Interviewer: The target is a DUF2442 domain-containing protein from Verrucomicrobiae: MSTLIDKPKSASYSEGYVSIVMESGTDHRFPADQNPRLARGTDRQRKNIVISPFGVHWPDLDEDLSIAGIVRGDFGQFQKPNP

The starting nanobody, numbered sequentially, is: QVQLQESGGGLVQAGGSLRLSCAASGSISKIRDAGWYRQAPGKEREFVAGIMKRGNTVYADSVKGRFTISRDNDTVYLQMNSLKPEDTAVYYCAAFKPVSGVGTELEEYWGQGTQVTVSS

Predicted complex (target, then binder):
């Protein structure tokens, strides 16, 4: 029990929003514009999402979200925008 | 290709500390995830701790507060404090590299493992 991590099962980008479904069935949804690196990307780059054991990745945008961040609602919105 | 080499395992008494290191060779600039897994005799391999390229960390509940994962360029570390006999296992370093393009495939790289034995 304590060794199991609620991993992302799927992730997608559509109509300005990122949706992440966890293996537990919990859904997380947030506007891509809240994340500075996603906001600067193209739709194609935002759609290129890779699921990993630790979270989700956007390789084209050099961005990652961790499971712990996703669970606590940190979708990158607290990062400083790159000037 | 990426090759991983663990070090730092050994025998320690309960309550003690060990620091594991995982040295990576090859091109690691595109490795986004690295971490530690462990396997005790007769049990399934289980996740211990992970670190992402941007520095975010993930811990199994059983080690949270006792273990700390960290990463510099080519090396991933696991500081293990307050060790318990149930932490006894072979510890494996792992790295995961996203395959670019269509799909969600990862290339997995694993070390050979280092034994950690915690005596009571």
């Amino acid at each position: 029990m304590s060794t199991l991590i609620d991993k992302p099962k799927s992730a997608s980008y559509s109509e300005g929003y990122v949706s992440i479904v966890m293996e537990s069935g919990t859904d997380h949804r947030f506007p891509a514009d809240q994340n500075p690196r996603l906001a600067r990307g193209t739709d194609r780059q935002r759609k290129n999402i890779v699921i990993s054991p630790f979270g989700v990745h956007w390789p084209d945008l050099d961005e990652d979200l961790s499971i712990a961040g996703i669970v606590r609602g940190d979708f990158g919105q607290f990062q400083k925008p790159n000037p | 290709q990426v090759q991983l080499q663990e070090s730092g395992g050994g025998l320690v008494q309960a309550g003690g500390s060990l620091r594991l290191s995982c040295a990576a060779s090859g091109s690691i600039s595109k490795i986004r995830d690295a971490g530690w897994y462990r396997q005790a005799p007769g049990k399934e391999r289980e996740f211990v701790a992970g670190i992402m390229k941007r520095g975010n960390t993930v811990y199994a509940d059983s080690v949270k507060g006792r273990f700390t994962i960290s990463r510099d360029n080519d090396t991933v570390y696991l500081q293990m404090n307050s060790l318990k006999p149930e932490d006894t296992a072979v510890y494996y370093c792992a790295a995961f590299k996203p395959v670019s393009g269509v799909g969600t495939e990862l290339e997995e790289y694993w070390g050979q493992g280092t034994q950690v034995t915690v005596s009571s």

Designer: Every structure and binding outcome here is computed rather than measured.

Interviewer: What is the predicted verdict on M52R, in the binder's CDR2?

Designer: Strongly detrimental. Met52 rests against the target's Phe54, Gly55, Asp64, Leu65 and Ser66. With arginine, no reliable complex emerges, perhaps because this partly nonpolar site accommodates charge poorly. The starting design remains the template.

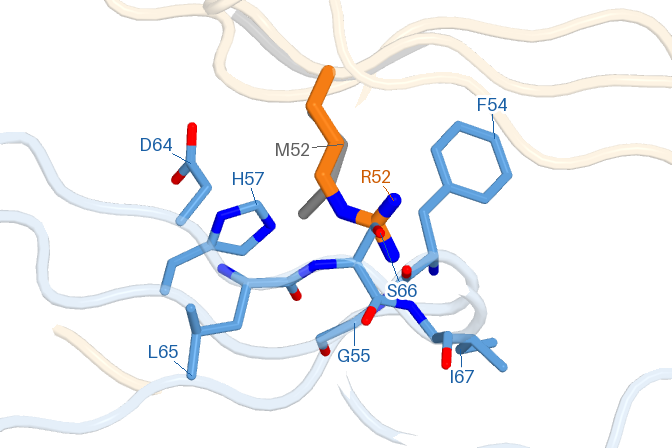
M52R overlaid on the template's pose, with the old side chain gray, the new one orange and target residues, including Phe54 and Asp64, blue. Each close-up shows one of several predicted models, with close polar atoms joined by dashes; the text goes by what most predictions agree on, which may be fewer bonds.

Interviewer: Does D33I, in CDR1, weaken predicted binding?

Designer: Yes. Isoleucine still lies against the target's Phe54 and His57, but cannot make aspartate's hydrogen bonds to target Ser52 and His57, which probably explains the decline.

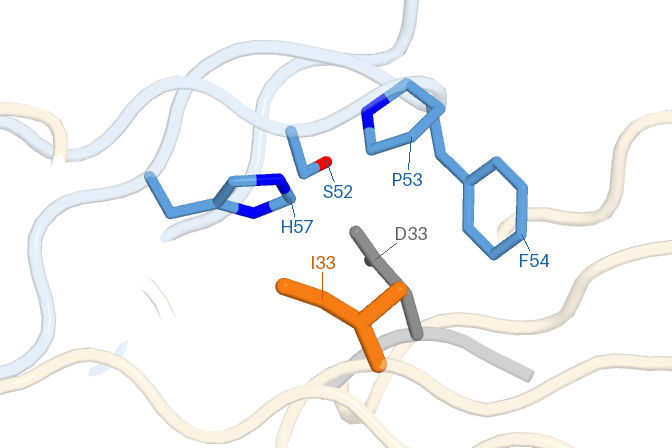
D33I beside target Ser52, Phe54 and His57.

Interviewer: Up, down, or flat: modelled binding after A34S, in CDR1?

Designer: Flat, so alanine stays. Either side chain only grazes target Phe54. Binder Lys53 loses its salt bridge to target Asp62, without evident cost here.

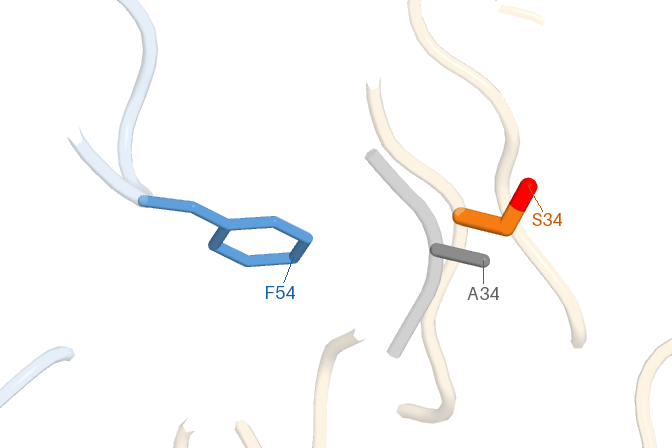
A34S beside target Phe54.

Interviewer: Describe the predicted consequence of M52L.

Designer: Improvement. Leucine keeps the target's Phe54, Asp64 and Ser66 as neighbours and trades Gly55 and Leu65 for His57. Hydrogen bonds appear between binder Arg32 and target His57, and between the binder's Lys53 backbone and target Asp64. A shorter, branched hydrophobe may seat the loops better. This becomes the template.

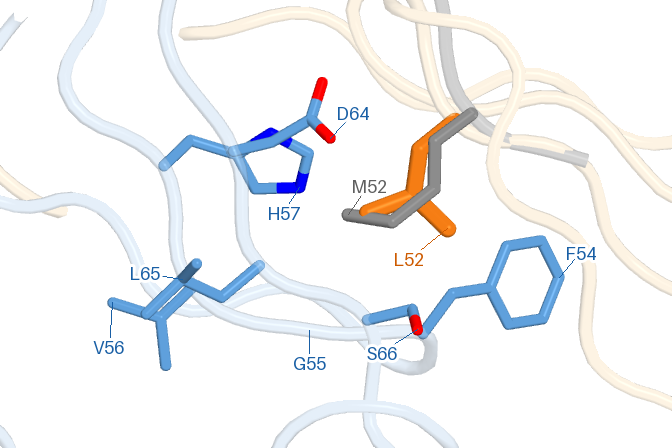
M52L among target Phe54, His57, Asp64 and Ser66.

Interviewer: Verdict on E105R, in CDR3?

Designer: Strongly detrimental, by prediction. Glutamate has no stable partner, and arginine only brushes target Val50. Elsewhere, both newly gained hydrogen bonds vanish, as does binder Lys53's salt bridge. The local contacts don't explain why.

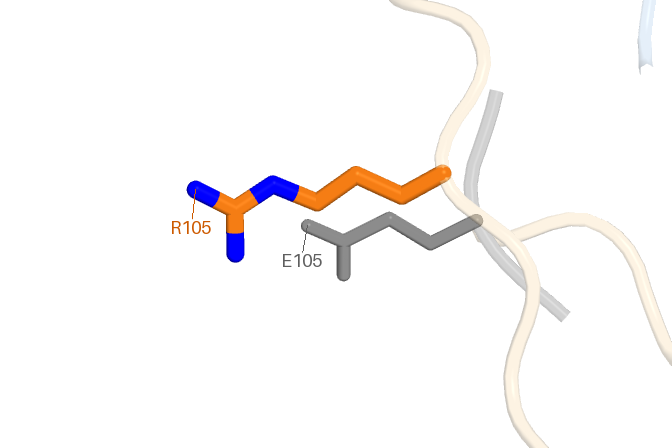
E105R, with no target residue near enough to draw.

Interviewer: Does N56Y+F96I+L106A, spanning CDR2 and CDR3, make a weaker binder?

Designer: Yes, it is predicted to be much weaker. In the template, Asn56 meets target Ser66, Phe96 covers target Pro53 and Phe54, and Leu106 covers target Val50 and Ser52. The variant cannot be placed with confidence. Shrinking two hydrophobic side chains may remove needed packing, but no single change can be blamed.

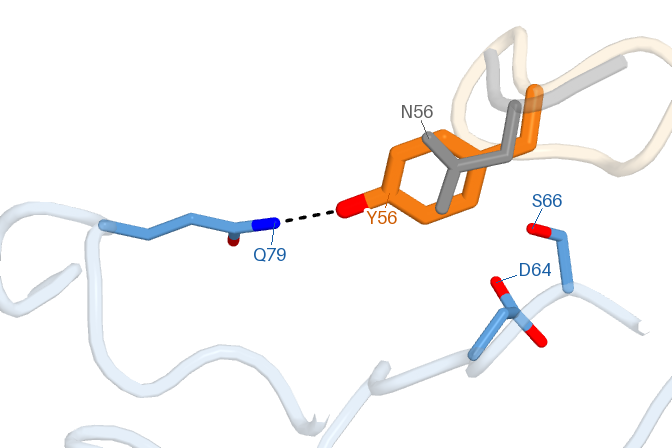
N56Y near target Asp64, Ser66 and Gln79.

Interviewer: Up, down, or flat after I51V+V58F in CDR2, together with T104Y in CDR3?

Designer: Predicted binding is far down. Val51 loses isoleucine's faint touch on target Phe54, Phe58 presses on target Phe54 and Ser66, and Tyr104 reaches target Ile49. Meanwhile, the hydrogen bonds to target His57 and Asp64 gained with M52L disappear. The added bulk may displace better contacts.

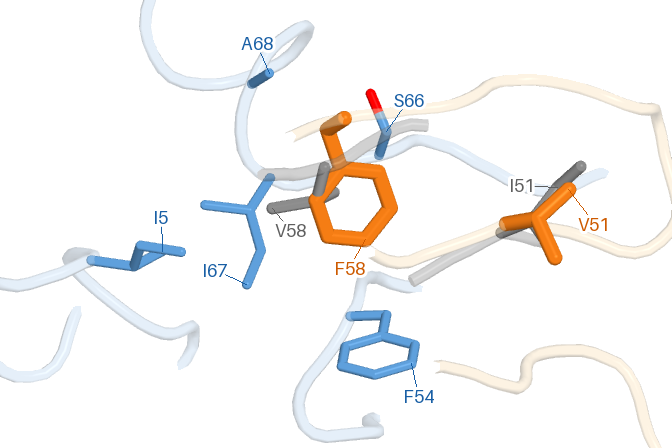
V58F and I51V near target Ile5, Phe54 and Ser66.

Interviewer: What is expected from K53F, in CDR2?

Designer: Decline, and a large one. Lysine provides a salt bridge to target Asp62 and a backbone hydrogen bond to target Asp64; phenylalanine merely leans on Asp62. Binder Arg32 also loses its hold on target His57 and Asp64. An uncharged ring seems ill suited to this acidic stretch.

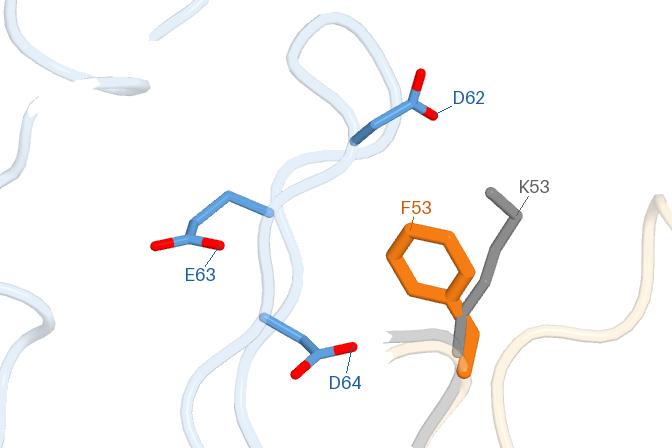
K53F beside target Asp62, Glu63 and Asp64.

Interviewer: What is the computed verdict on A34L?

Designer: Neutral, and the template stands. Leucine, like alanine and serine, only skims target Phe54, so this position appears to contribute little.

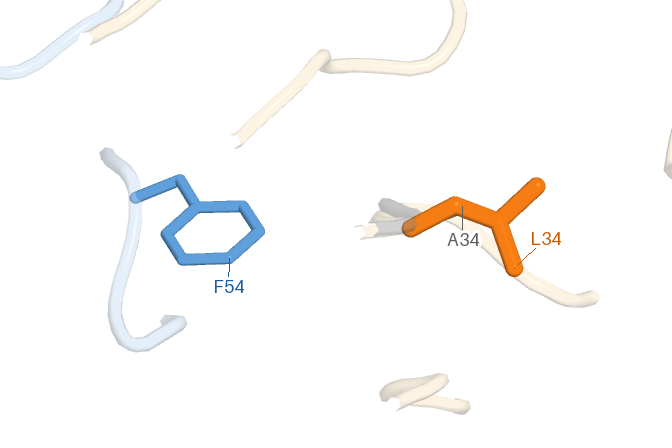
A34L beside target Phe54.

Interviewer: Does V58L weaken modelled binding?

Designer: Yes. Leucine turns valine's glancing contacts with target Phe54, Ile67 and Ala68 into real packing, but binder Arg32 leaves target His57, and binder Leu52 leaves target Asp64. As in the trial with phenylalanine here, extra size may shift the interface.

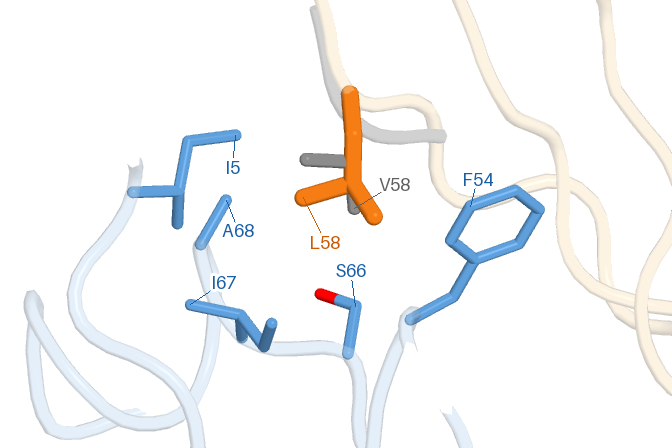
V58L near target Phe54, Ile67 and Ala68.

Interviewer: Up, down, or flat: predicted binding after R32Y+F96Y+P98L, across CDR1 and CDR3?

Designer: Up. Tyr32 gives up arginine's hydrogen bonds and its salt bridges to target Asp62 and Asp64, and lies against the target's Val50, His57 and Pro59. Leu98 reaches target Val50, where proline had no lasting contact. Tyr96 keeps target Pro53 but loses Phe54. Nonpolar packing may outweigh the lost charge pairs, though the credit cannot be divided. All three enter the template.

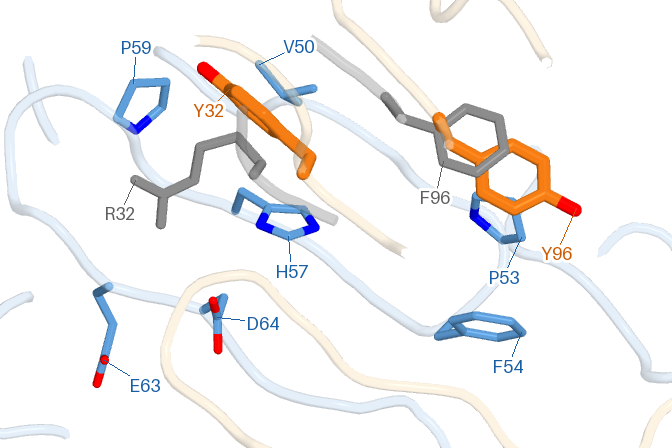
R32Y and F96Y near target Val50, Pro53, His57 and Pro59.

Interviewer: Give a verdict on the predicted effect of E105R on this template.

Designer: Improvement. Neither residue holds a stable target contact, so the reason is unclear. Elsewhere, binder Tyr96 gains packing with target Ser52 and Phe54, and binder Asp33 with target His57, while some other contacts lapse. Arg105 is kept. The same change was strongly harmful earlier, so its effect apparently depends on the surrounding sequence.

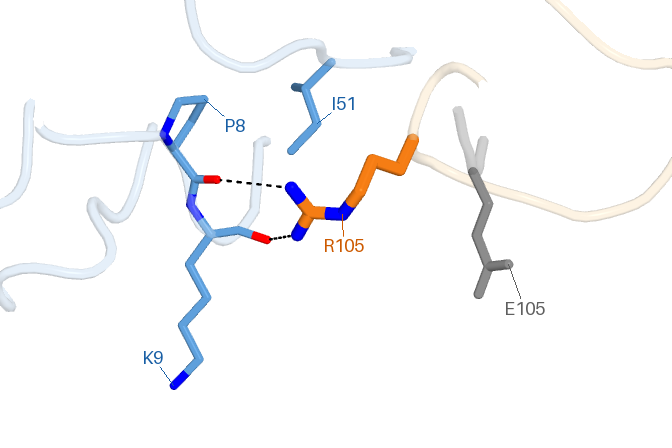
E105R with target Pro8, Lys9 and Ile51.

Interviewer: Verdict on L52M+K53R+N56I, all in CDR2?

Designer: Detrimental in the prediction. Met52 regains the target's Gly55 and Leu65 but loses Asp64, Arg53 adds a salt bridge to that aspartate, and Ile56 hardly engages. Binder Arg54 also bridges to target Asp64, but loses its backbone hydrogen bond there. Undoing the helpful M52L plausibly contributes, and extra salt bridges don't rescue the combination.

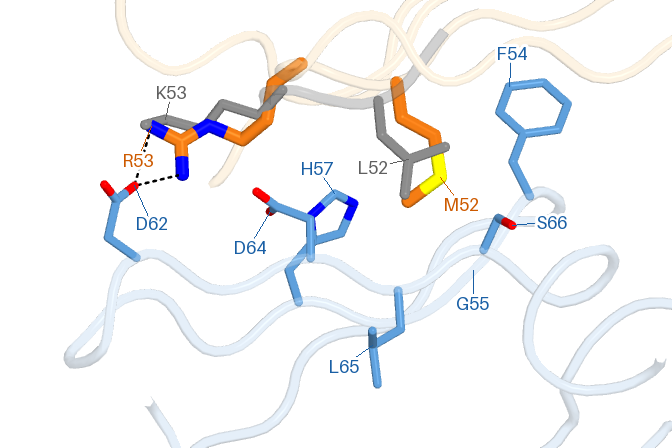
L52M and K53R near target Phe54, His57, Asp62 and Asp64.

Interviewer: Does K30R+K53L+G103A, one change in each CDR, weaken expected binding?

Designer: Yes. Binder positions 30 and 103 have no persistent target contact before or after. Leu53 makes a backbone hydrogen bond to target Asp64 but cannot pair with Asp62's charge. That loss is the likeliest cause, though this trial doesn't isolate it.

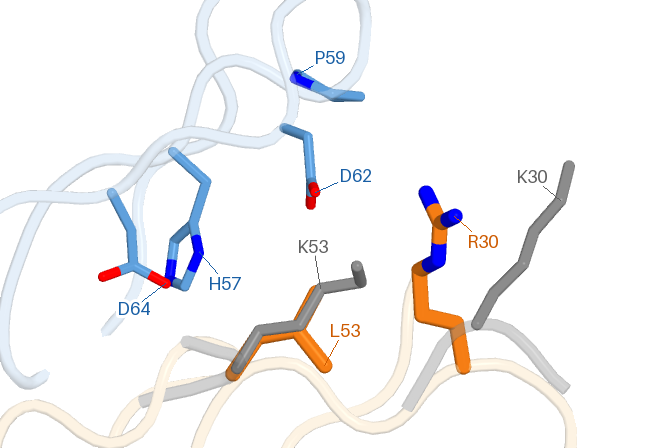
K53L and K30R with target His57, Asp62 and Asp64.

Interviewer: Up, down, or flat: computed binding after L52E?

Designer: Down. Glutamate keeps the target's Phe54 and Ser66 but loses His57 and Asp64, although binder Lys53 and Arg54 gain salt bridges to the latter. A carboxylate probably sits poorly between an aromatic ring and another acid.

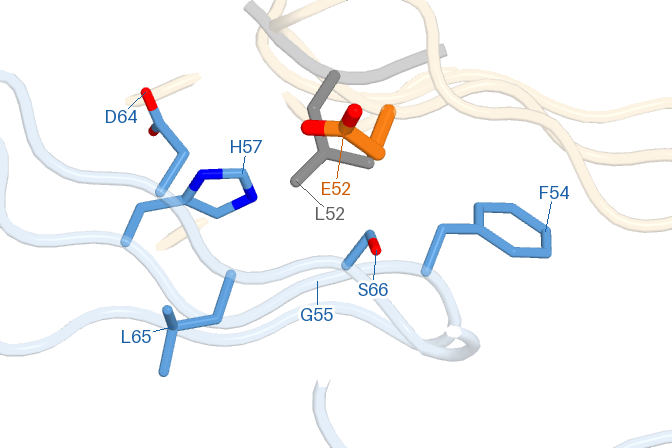
L52E among target Phe54, His57, Asp64 and Ser66.

Interviewer: What is the predicted consequence of Y32L?

Designer: None. Leucine keeps tyrosine's contact with target His57 while losing Pro59, suggesting that an aromatic ring is dispensable here. The template retains tyrosine.

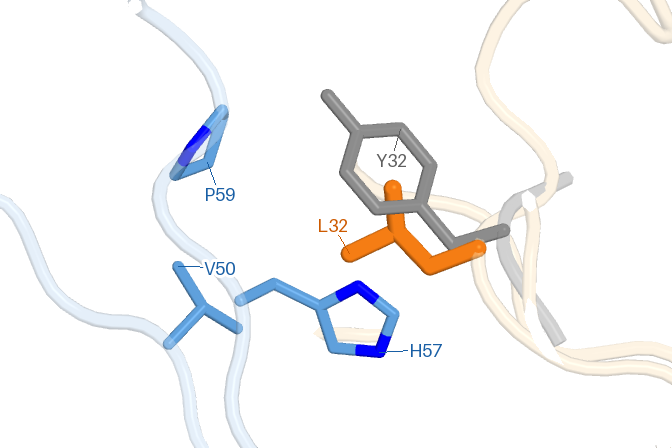
Y32L near target Val50, His57 and Pro59.

Interviewer: What is the modelled verdict on D33T+L52Y+R54N, across CDR1 and CDR2?

Designer: Strongly detrimental, with no dependable bound arrangement. The changes replace binder Asp33, which hydrogen-bonds to target Ser52 and His57, put a bulky ring in leucine's place beside target Phe54, and remove binder Arg54's salt bridge to target Glu63. Any of these could be responsible.

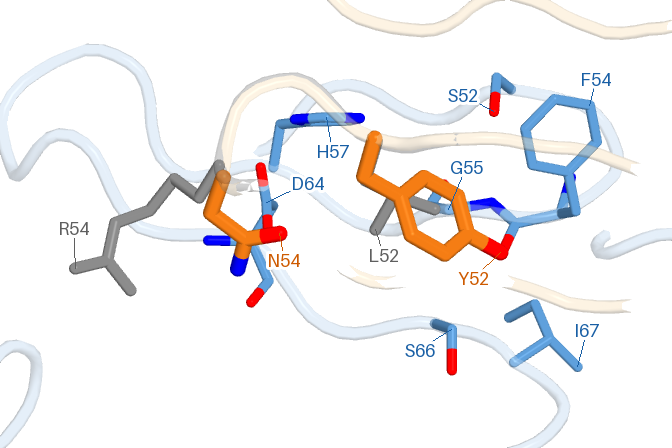
L52Y and R54N overlaid on the template's pose, near target Phe54, His57 and Asp64.

Interviewer: Which design comes out best overall?

Designer: The one carrying R32Y+M52L+F96Y+P98L+E105R. It is predicted to bind far better than the start, with a confidently modelled interface: QVQLQESGGGLVQAGGSLRLSCAASGSISKIYDAGWYRQAPGKEREFVAGILKRGNTVYADSVKGRFTISRDNDTVYLQMNSLKPEDTAVYYCAAYKLVSGVGTRLEEYWGQGTQVTVSS

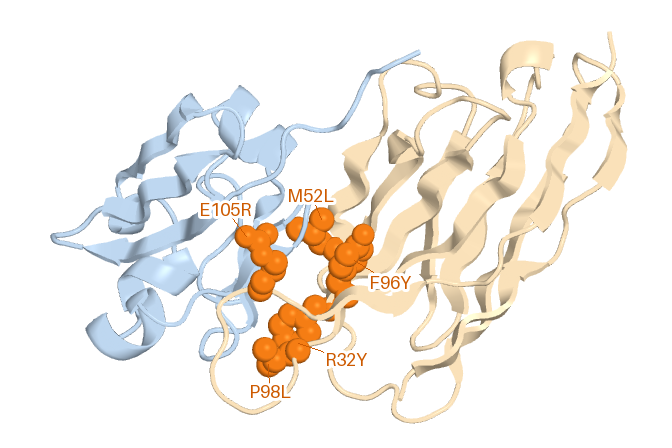
The final complex, with the target pale blue, the binder pale orange and side chains that differ from the start as orange spheres.

Interviewer: What does this target want from a binder?

Designer: The predictions favor close packing around the target's Phe54 and His57. Binder position 52 does best with leucine, and position 33 with a hydrogen-bonding aspartate, while framework Phe47 covers target Ile5 and Phe54. The target's acidic run from Asp62 to Asp64 suits positive side chains, supplied by binder Lys53 and Arg54. Aromatic or aliphatic residues at binder positions 32, 96, 98 and 106 cover the surface around target Val50, Pro53 and Pro59.

The predictions disfavor either charge at binder position 52, hydrophobic replacements at 33 or 53, and extra bulk at 58. Position 34 is tolerant, while Arg105 helps only in the template already changed at 32, 96 and 98. A new contact is best judged by what the rest of the interface gives up for it.